Q: The target is an HPt domain-containing protein from Vibrio, possibly just one domain of it: MIDFSPFFKELDNNSESIQLVLEAFLEEYRDCQRTINQLYKEQNWPQLFMLAHSLKGILTSFGETEVSALLTNIETQSRVNGPVNEVDINEICQLMPLVEFQVKRELDKSIDSPEQCE

The starting binder is a nanobody: QVKLEESGGGSVQAGGSLRLSCAASGHIDSILLVGWFRQVPGKEREGVARIFLGHGRLWYADSVRDRFTISQDNAKNTVYLQMNSLKLEDTAIYYCTLLQRSDWPLWGFQIVWGQGTQVTVSS

Structure prediction before any mutation:
């Protein structure tokens, strides 16, 4: 389970900022494991590097550690033009839906503010 | 540093229309979304509408769906909020918000808030 608390503190616990960032993440990276797998199969190491670098940066800022560690491996391997470890790719593809679910749950919490109870 | 120039607010009778605009200038990297929040005094800000520039998807709060339309110009540095069939409860300060992604060397999100534009709807 991701502990978003330090990340939310960086946003001053501002619900609007939290909503914006979590929505942007979902819009940009929903189902990105399909793109990751496709880039791996194409041996498109430059694009895989860019995606792994970007996704790792965001997940690290959220306090995510498991996929972030795998992405570090992918980033390092793709920077030197492969080969990339398929086991790491497969594990990322299994874990990313769980990350996306946790982000969506946090977004739903931020939208369901006490304002509705007023 | 990014700056937002907001315009289009004002007073209108219920049932009327207003169009807000939000123009971004300065150092702009990769814009992820532009949108509006609004705040009624004494309440928390609430989201109104957003346009996600990567995929072009739109989001609207239920209270404004079918009455408000968000759109962008060809340069993608200006976004408009067309507000039709305005109601008394739409009275608020409207804040434009821009989210962009800053890449290399440091990853991060940069959120920019406008100064706010008063919209007043009277009967």

Where do they meet?

A: On target helices that combine nonpolar residues, such as Leu20, Val21 and Ile58, with the acidic Glu16, Glu23, Glu27 and Glu28. Numbering runs sequentially along each chain, with no antibody scheme. All structures and binding effects here are computed, not measured. Each design mutates the reference, meaning the best binder so far.

Q: What does F52N/T97W do? Binder Phe52 rests against target Glu23 and Glu27, and Thr97 against target Leu20.

A: The pair is predicted to be deleterious. No reliable pose emerges, so contacts cannot say whether the lost ring or the added bulk is responsible.

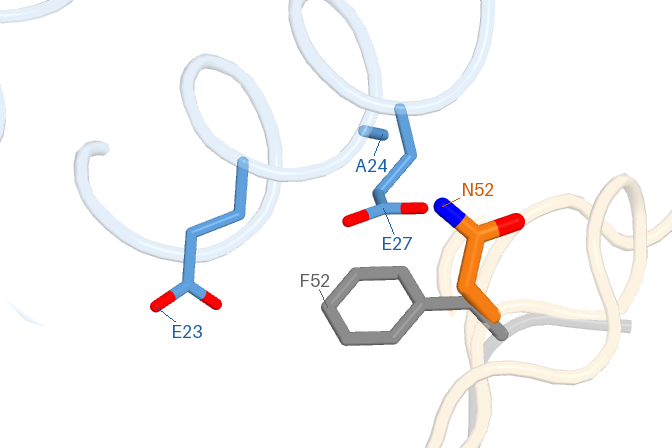
F52N overlaid on the earlier pose, with the old side chain gray, the new one orange, and target Glu23, Ala24 and Glu27 blue. The close-ups each come from a single predicted structure, whose polar contacts are dashed; the description keeps to bonds found in a majority of the models.

Q: And L99S/I111P? Leu99 touches target Leu20 and Val21, while Ile111 touches target Ser17.

A: This design is also predicted to be deleterious, and its placement is uncertain. Serine may give up nonpolar contact, or proline may distort CDR3.

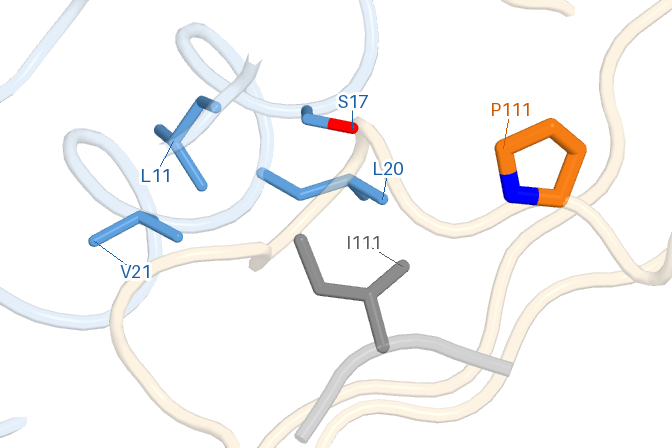
I111P overlaid on the earlier pose, near target Ser17 and Leu20.

Q: In CDR3, Arg101 forms a salt bridge with target Glu28 and a hydrogen bond with Tyr29. What about R101W?

A: It is predicted to be beneficial and becomes the reference. Trp101 lies against target Gly57 and Ile58 and hydrogen-bonds to Ser61, while binder Phe109 gains contact with target Ser61 and Phe62. Lacking a side chain, glycine probably leaves room for a broad ring against the helix.

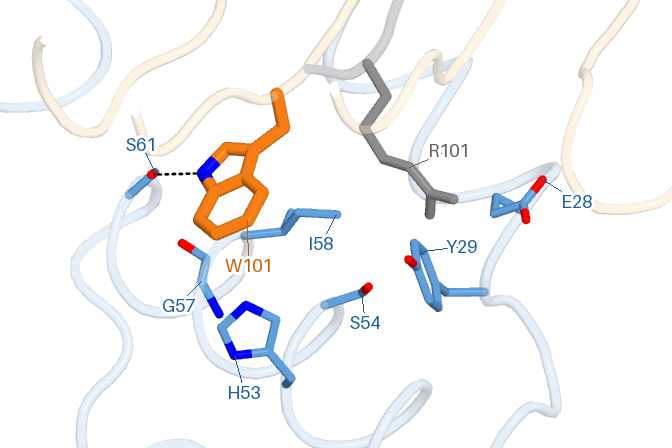
R101W with target Glu28, Tyr29, Gly57, Ile58 and Ser61.

Q: How does F52Y/F109W fare? Phe52 now meets target Ala24 and Glu27, and Phe109 sits among target Phe7, Val21, Ile58, Ser61 and Phe62.

A: Predicted to be beneficial, both mutations carry forward. Tyr52 keeps the same partners. Trp109 stays in the nonpolar cluster and adds hydrogen bonds to target Ser61 and, through backbone, Glu10. Indole's mix of bulk and a hydrogen-bond donor may help, though this design does not isolate it.

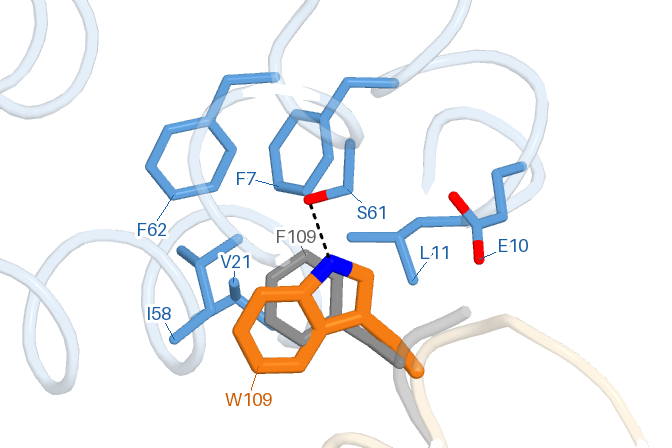
F109W among target Phe7, Glu10, Val21, Ile58, Ser61 and Phe62.

Q: What of Y52M/L99Y, with Tyr52 against target Ala24 and Glu27, and Leu99 against target Leu20 and Val21?

A: That is predicted to be strongly deleterious, with no dependable pose. Tyrosine might crowd the space that leucine fits, and methionine lacks a flat ring, but their effects cannot be separated.

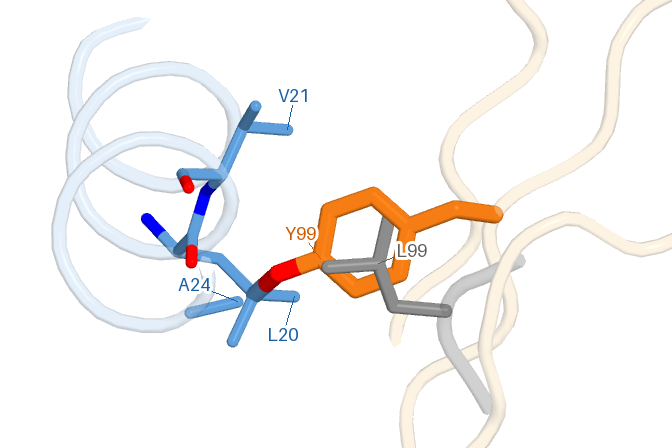
L99Y beside target Leu20, Val21 and Ala24.

Q: Trp107 touches target Ser61, and Trp109 occupies that nonpolar cluster. What happens with W107L/W109L?

A: The prediction is strongly deleterious, and the binder cannot be placed reliably. Leucine is smaller and cannot make a side-chain hydrogen bond, which plausibly matters more at the extensively engaged position 109.

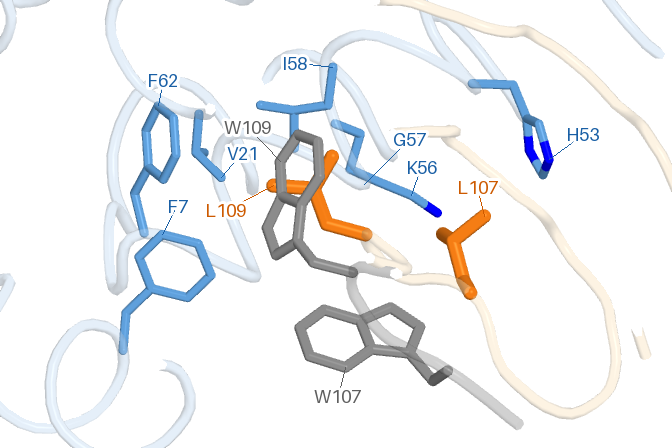
W107L/W109L with target Phe7, Val21, Gly57, Ile58 and Phe62.

Q: And D103E, where Asp103 hydrogen-bonds to target His53?

A: This mutation is predicted to be beneficial and joins the reference. Glu103 keeps the bond and also leans on the histidine, while binder Leu32 picks up target Glu28. The extra methylene probably gives better reach with the same charge.

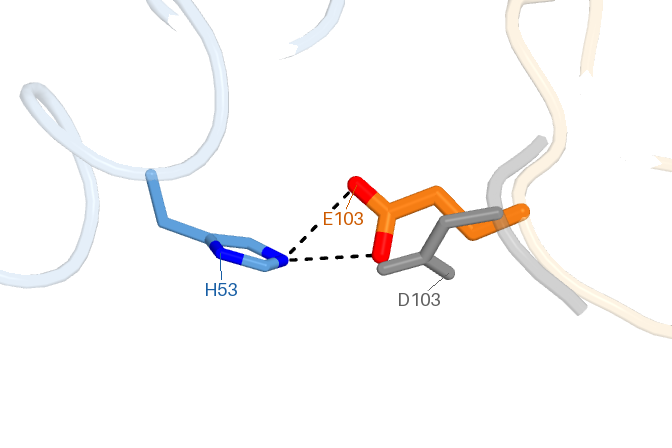
D103E beside target His53.

Q: What about G54R/W107P? Gly54 has a backbone hydrogen bond to target Glu28, and Trp107 now lies on target Gly57.

A: Together they are predicted to be beneficial, and both are kept. Arg54 retains that bond, adds one to the backbone of target Glu28, and lies along Glu28 and Tyr29. Pro107 makes no lasting contact. Arginine plausibly suits this acidic region, though proline could also help by stiffening the loop.

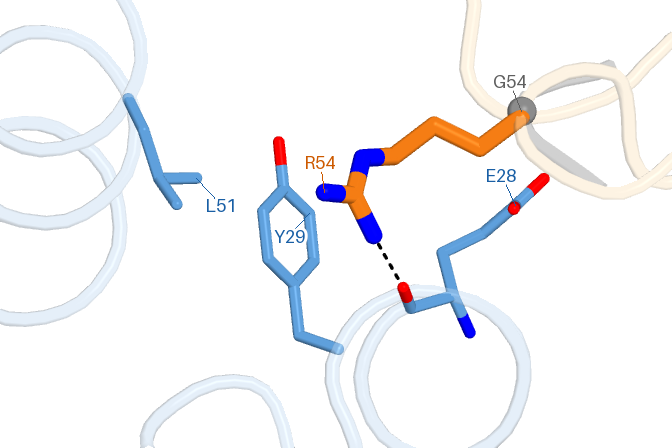
G54R near target Glu28, Tyr29 and Leu51.

Q: Tyr52 now contacts target Ala24, Glu27 and Glu28. What does Y52W do?

A: It is predicted to be strongly deleterious. Trp52 keeps the first two contacts, but binder residues 53, 54 and 55 each lose a hydrogen bond to target Glu28. The larger ring seems to disturb CDR2, and a new salt bridge from Arg54 to that glutamate does not compensate.

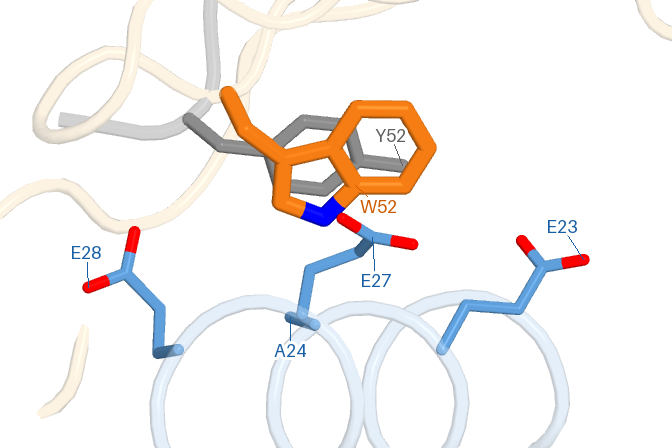
Y52W with target Ala24, Glu27 and Glu28.

Q: And L32E in CDR1, where Leu32 rests on target Ala24 and Glu28?

A: A deleterious effect is predicted. Glu32 only grazes target Glu28, Tyr29 and Ile58. It likely sacrifices nonpolar packing while bringing negative charge to an acidic surface.

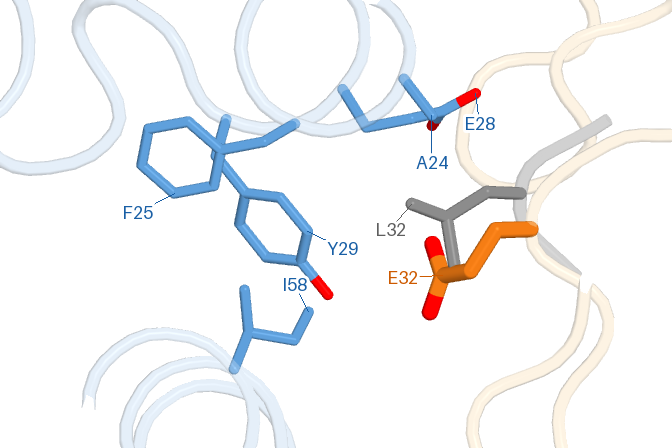
L32E near target Ala24, Glu28, Tyr29 and Ile58.

Q: What about Y52F, removing the hydroxyl from the ring that meets target Ala24, Glu27 and Glu28?

A: That is predicted to be neutral, so the reference keeps tyrosine. Phe52 still covers target Ala24 and Glu27. The six-membered ring appears to be what counts, which suggests that F109W drove the earlier paired gain.

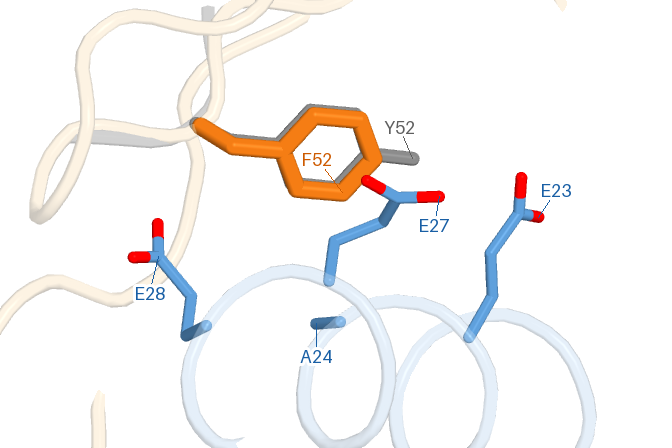
Y52F beside target Ala24, Glu27 and Glu28.

Q: Trp101 spans target Gly57, Ile58 and Ser61. How does W101L compare?

A: It is predicted to be strongly deleterious. Leu101 reaches only target Ile58 and the pose shifts: binder Leu32 and Tyr52 leave target Ala24, and binder Arg45 loses its salt bridge to target Glu16. The broad ring apparently helps position the whole nanobody.

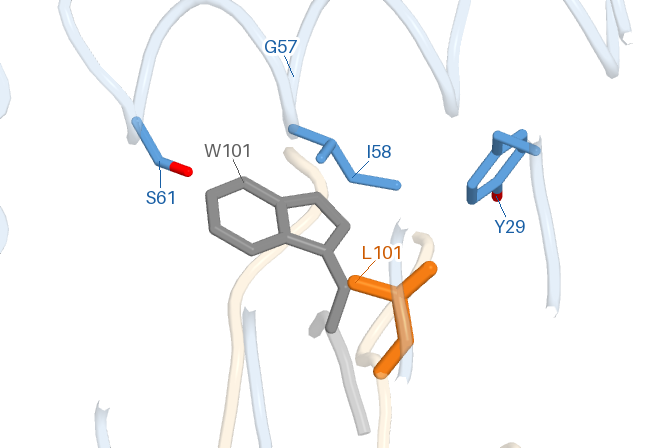
W101L with target Gly57, Ile58 and Ser61.

Q: What comes of L53R/I111E? Leu53 has a backbone hydrogen bond to target Glu28, and Ile111 touches target Ser17.

A: The combination is predicted to be deleterious. Arg53 keeps the backbone bond, and Glu111 hydrogen-bonds to target Ser17 and meets Leu20. However, binder His55 and Trp113 lose contacts with target Glu28 and Glu16, respectively. A charge beside the target's leucine may be costly, but either mutation could be responsible.

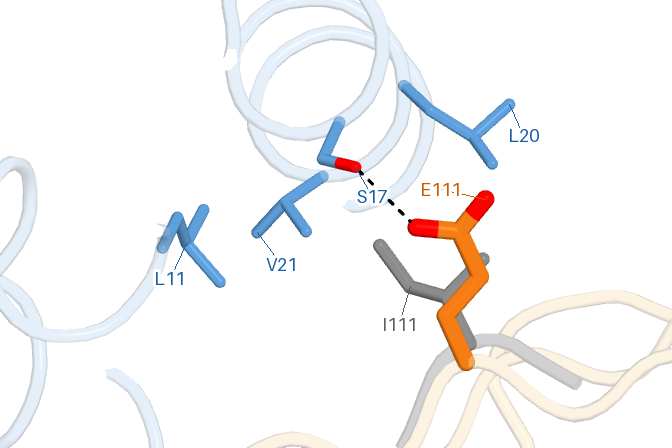
I111E near target Ser17, Leu20 and Val21.

Q: And E103P, with Glu103 lying against target His53?

A: Here the prediction is strongly deleterious. Pro103 has no persistent contact with the target. Losing the histidine probably hurts, and proline may also bend the loop that carries binder Trp101.

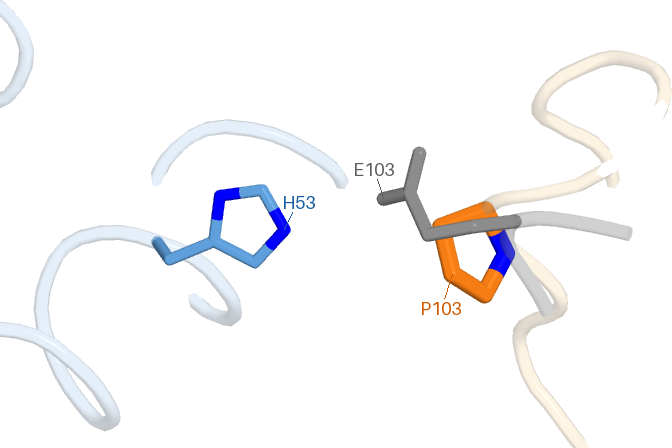
E103P beside target His53.

Q: What about W101R/W109F? It restores the starting residues where Trp101 covers target Gly57, Ile58 and Ser61, and Trp109 fills the neighboring cluster.

A: This design is predicted to be strongly deleterious. The binder shifts, with Arg101 against target Ser54 and Ile58, and Phe109 against target Val21, Phe25 and Ile58. The hydrogen bonds to target Glu10 and Ser61 disappear, consistent with the tryptophans acting as anchors.

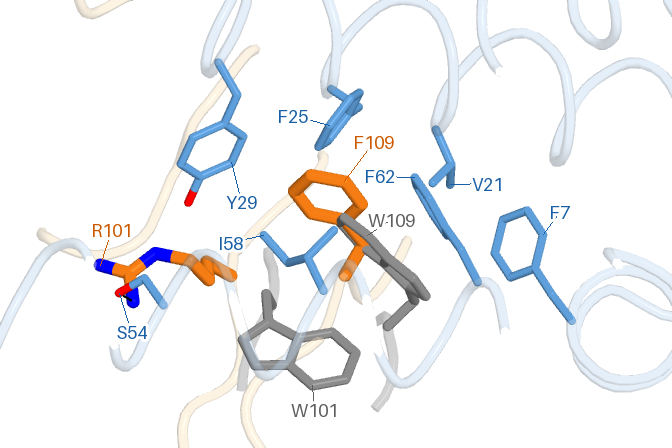
W101R/W109F among target Val21, Phe25, Ser54 and Ile58.

Q: Leu32 touches target Ala24 and Glu28, and Leu33 touches target Leu20. What does L32T/L33V do?

A: The pair is predicted to be deleterious. Thr32 retains only target Glu28, and Val33 trades target Leu20 for Ala24. The shorter side chains probably cover the helix less well.

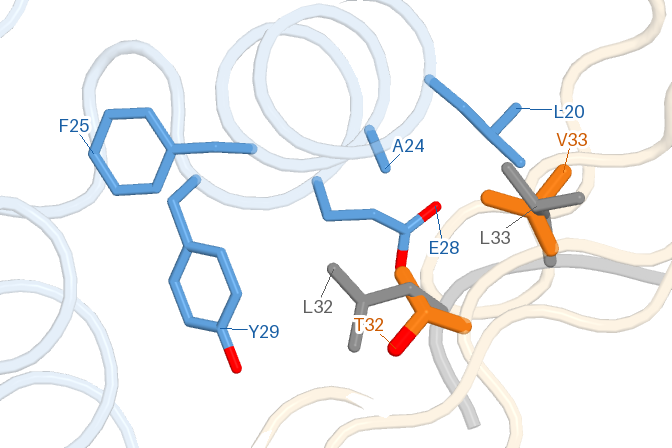
L32T/L33V with target Leu20, Ala24 and Glu28.

Q: And Y52N/R57Y? Tyr52 lies over target Ala24, Glu27 and Glu28, while Arg57 forms a salt bridge with target Glu27 but sits near the target's like-charged Arg30.

A: The predicted effect is deleterious. Asn52 hydrogen-bonds to target Glu27 and Tyr57 rests against it, but that salt bridge goes, and binder Leu53 and Arg54 lose hydrogen bonds to target Glu28. These losses may outweigh any relief from repulsion.

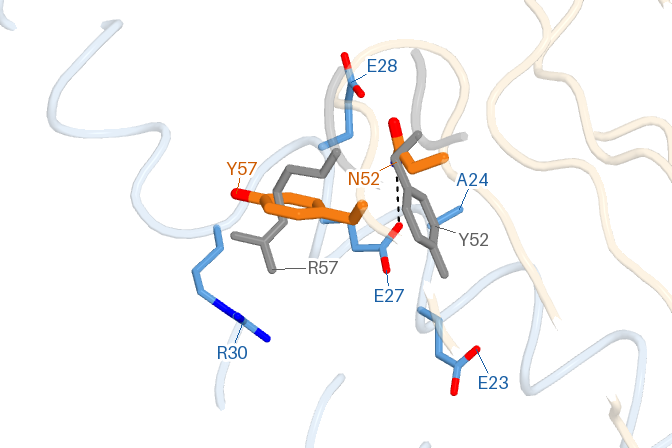
Y52N/R57Y near target Ala24, Glu27, Glu28 and Arg30.

Q: What about S30G/L53Q? Ser30 has no stable target contact, and Leu53 has its backbone bond to target Glu28.

A: This is predicted to be beneficial and becomes the reference. Gly30 remains unengaged and Gln53 keeps the bond. Binder Arg57 gains a hydrogen bond to the backbone of target Glu27, while binder His55 loses one to target Glu28. The contacts do not explain the gain.

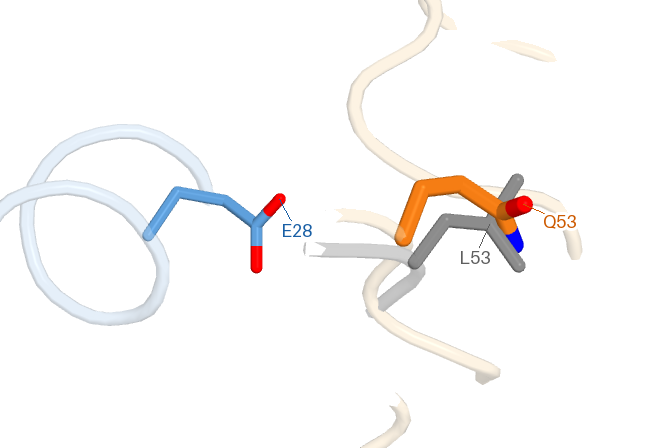
L53Q beside target Glu28.

Q: Which design is best overall?

A: That latest reference, carrying S30G/F52Y/L53Q/G54R/R101W/D103E/W107P/F109W. Its interface is modelled with confidence, and the set is predicted to be strongly beneficial relative to the start. Its sequence is: QVKLEESGGGSVQAGGSLRLSCAASGHIDGILLVGWFRQVPGKEREGVARIYQRHGRLWYADSVRDRFTISQDNAKNTVYLQMNSLKLEDTAIYYCTLLQWSEWPLPGWQIVWGQGTQVTVSS

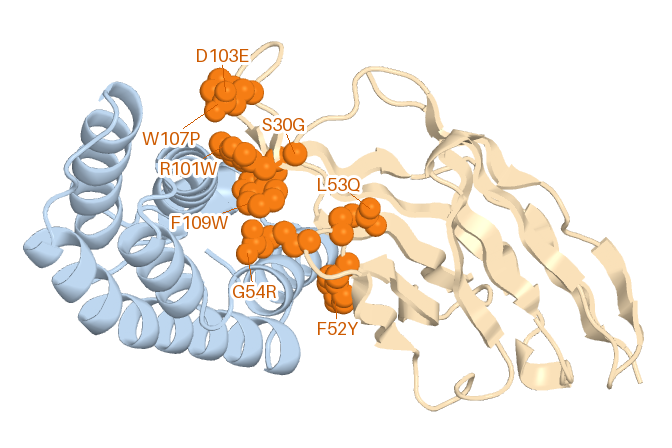
The final complex, with the target pale blue, the binder pale orange and the mutated side chains as orange spheres.

Q: So what does this target want from a binder?

A: The predictions favor two tryptophans in CDR3: Trp101 over target Gly57 and Ile58, and Trp109 among target Phe7, Val21 and Phe62, with a hydrogen bond to Ser61. They also favor Glu103 reaching target His53.

Along the acidic helix, they favor tyrosine or phenylalanine at binder position 52, backbone hydrogen bonds from CDR2 to target Glu28, and leucine at 32. Arginines at 54 and 57, leucines at 33 and 99, and isoleucine at 111 look suitable too, though that evidence comes from paired mutations. Binder Trp107 appears dispensable.

They argue against leucine at 101, tryptophan at 52, glutamate at 32 and proline at 103. A new polar contact is no guarantee of better predicted binding when existing packing or backbone bonds are lost with it.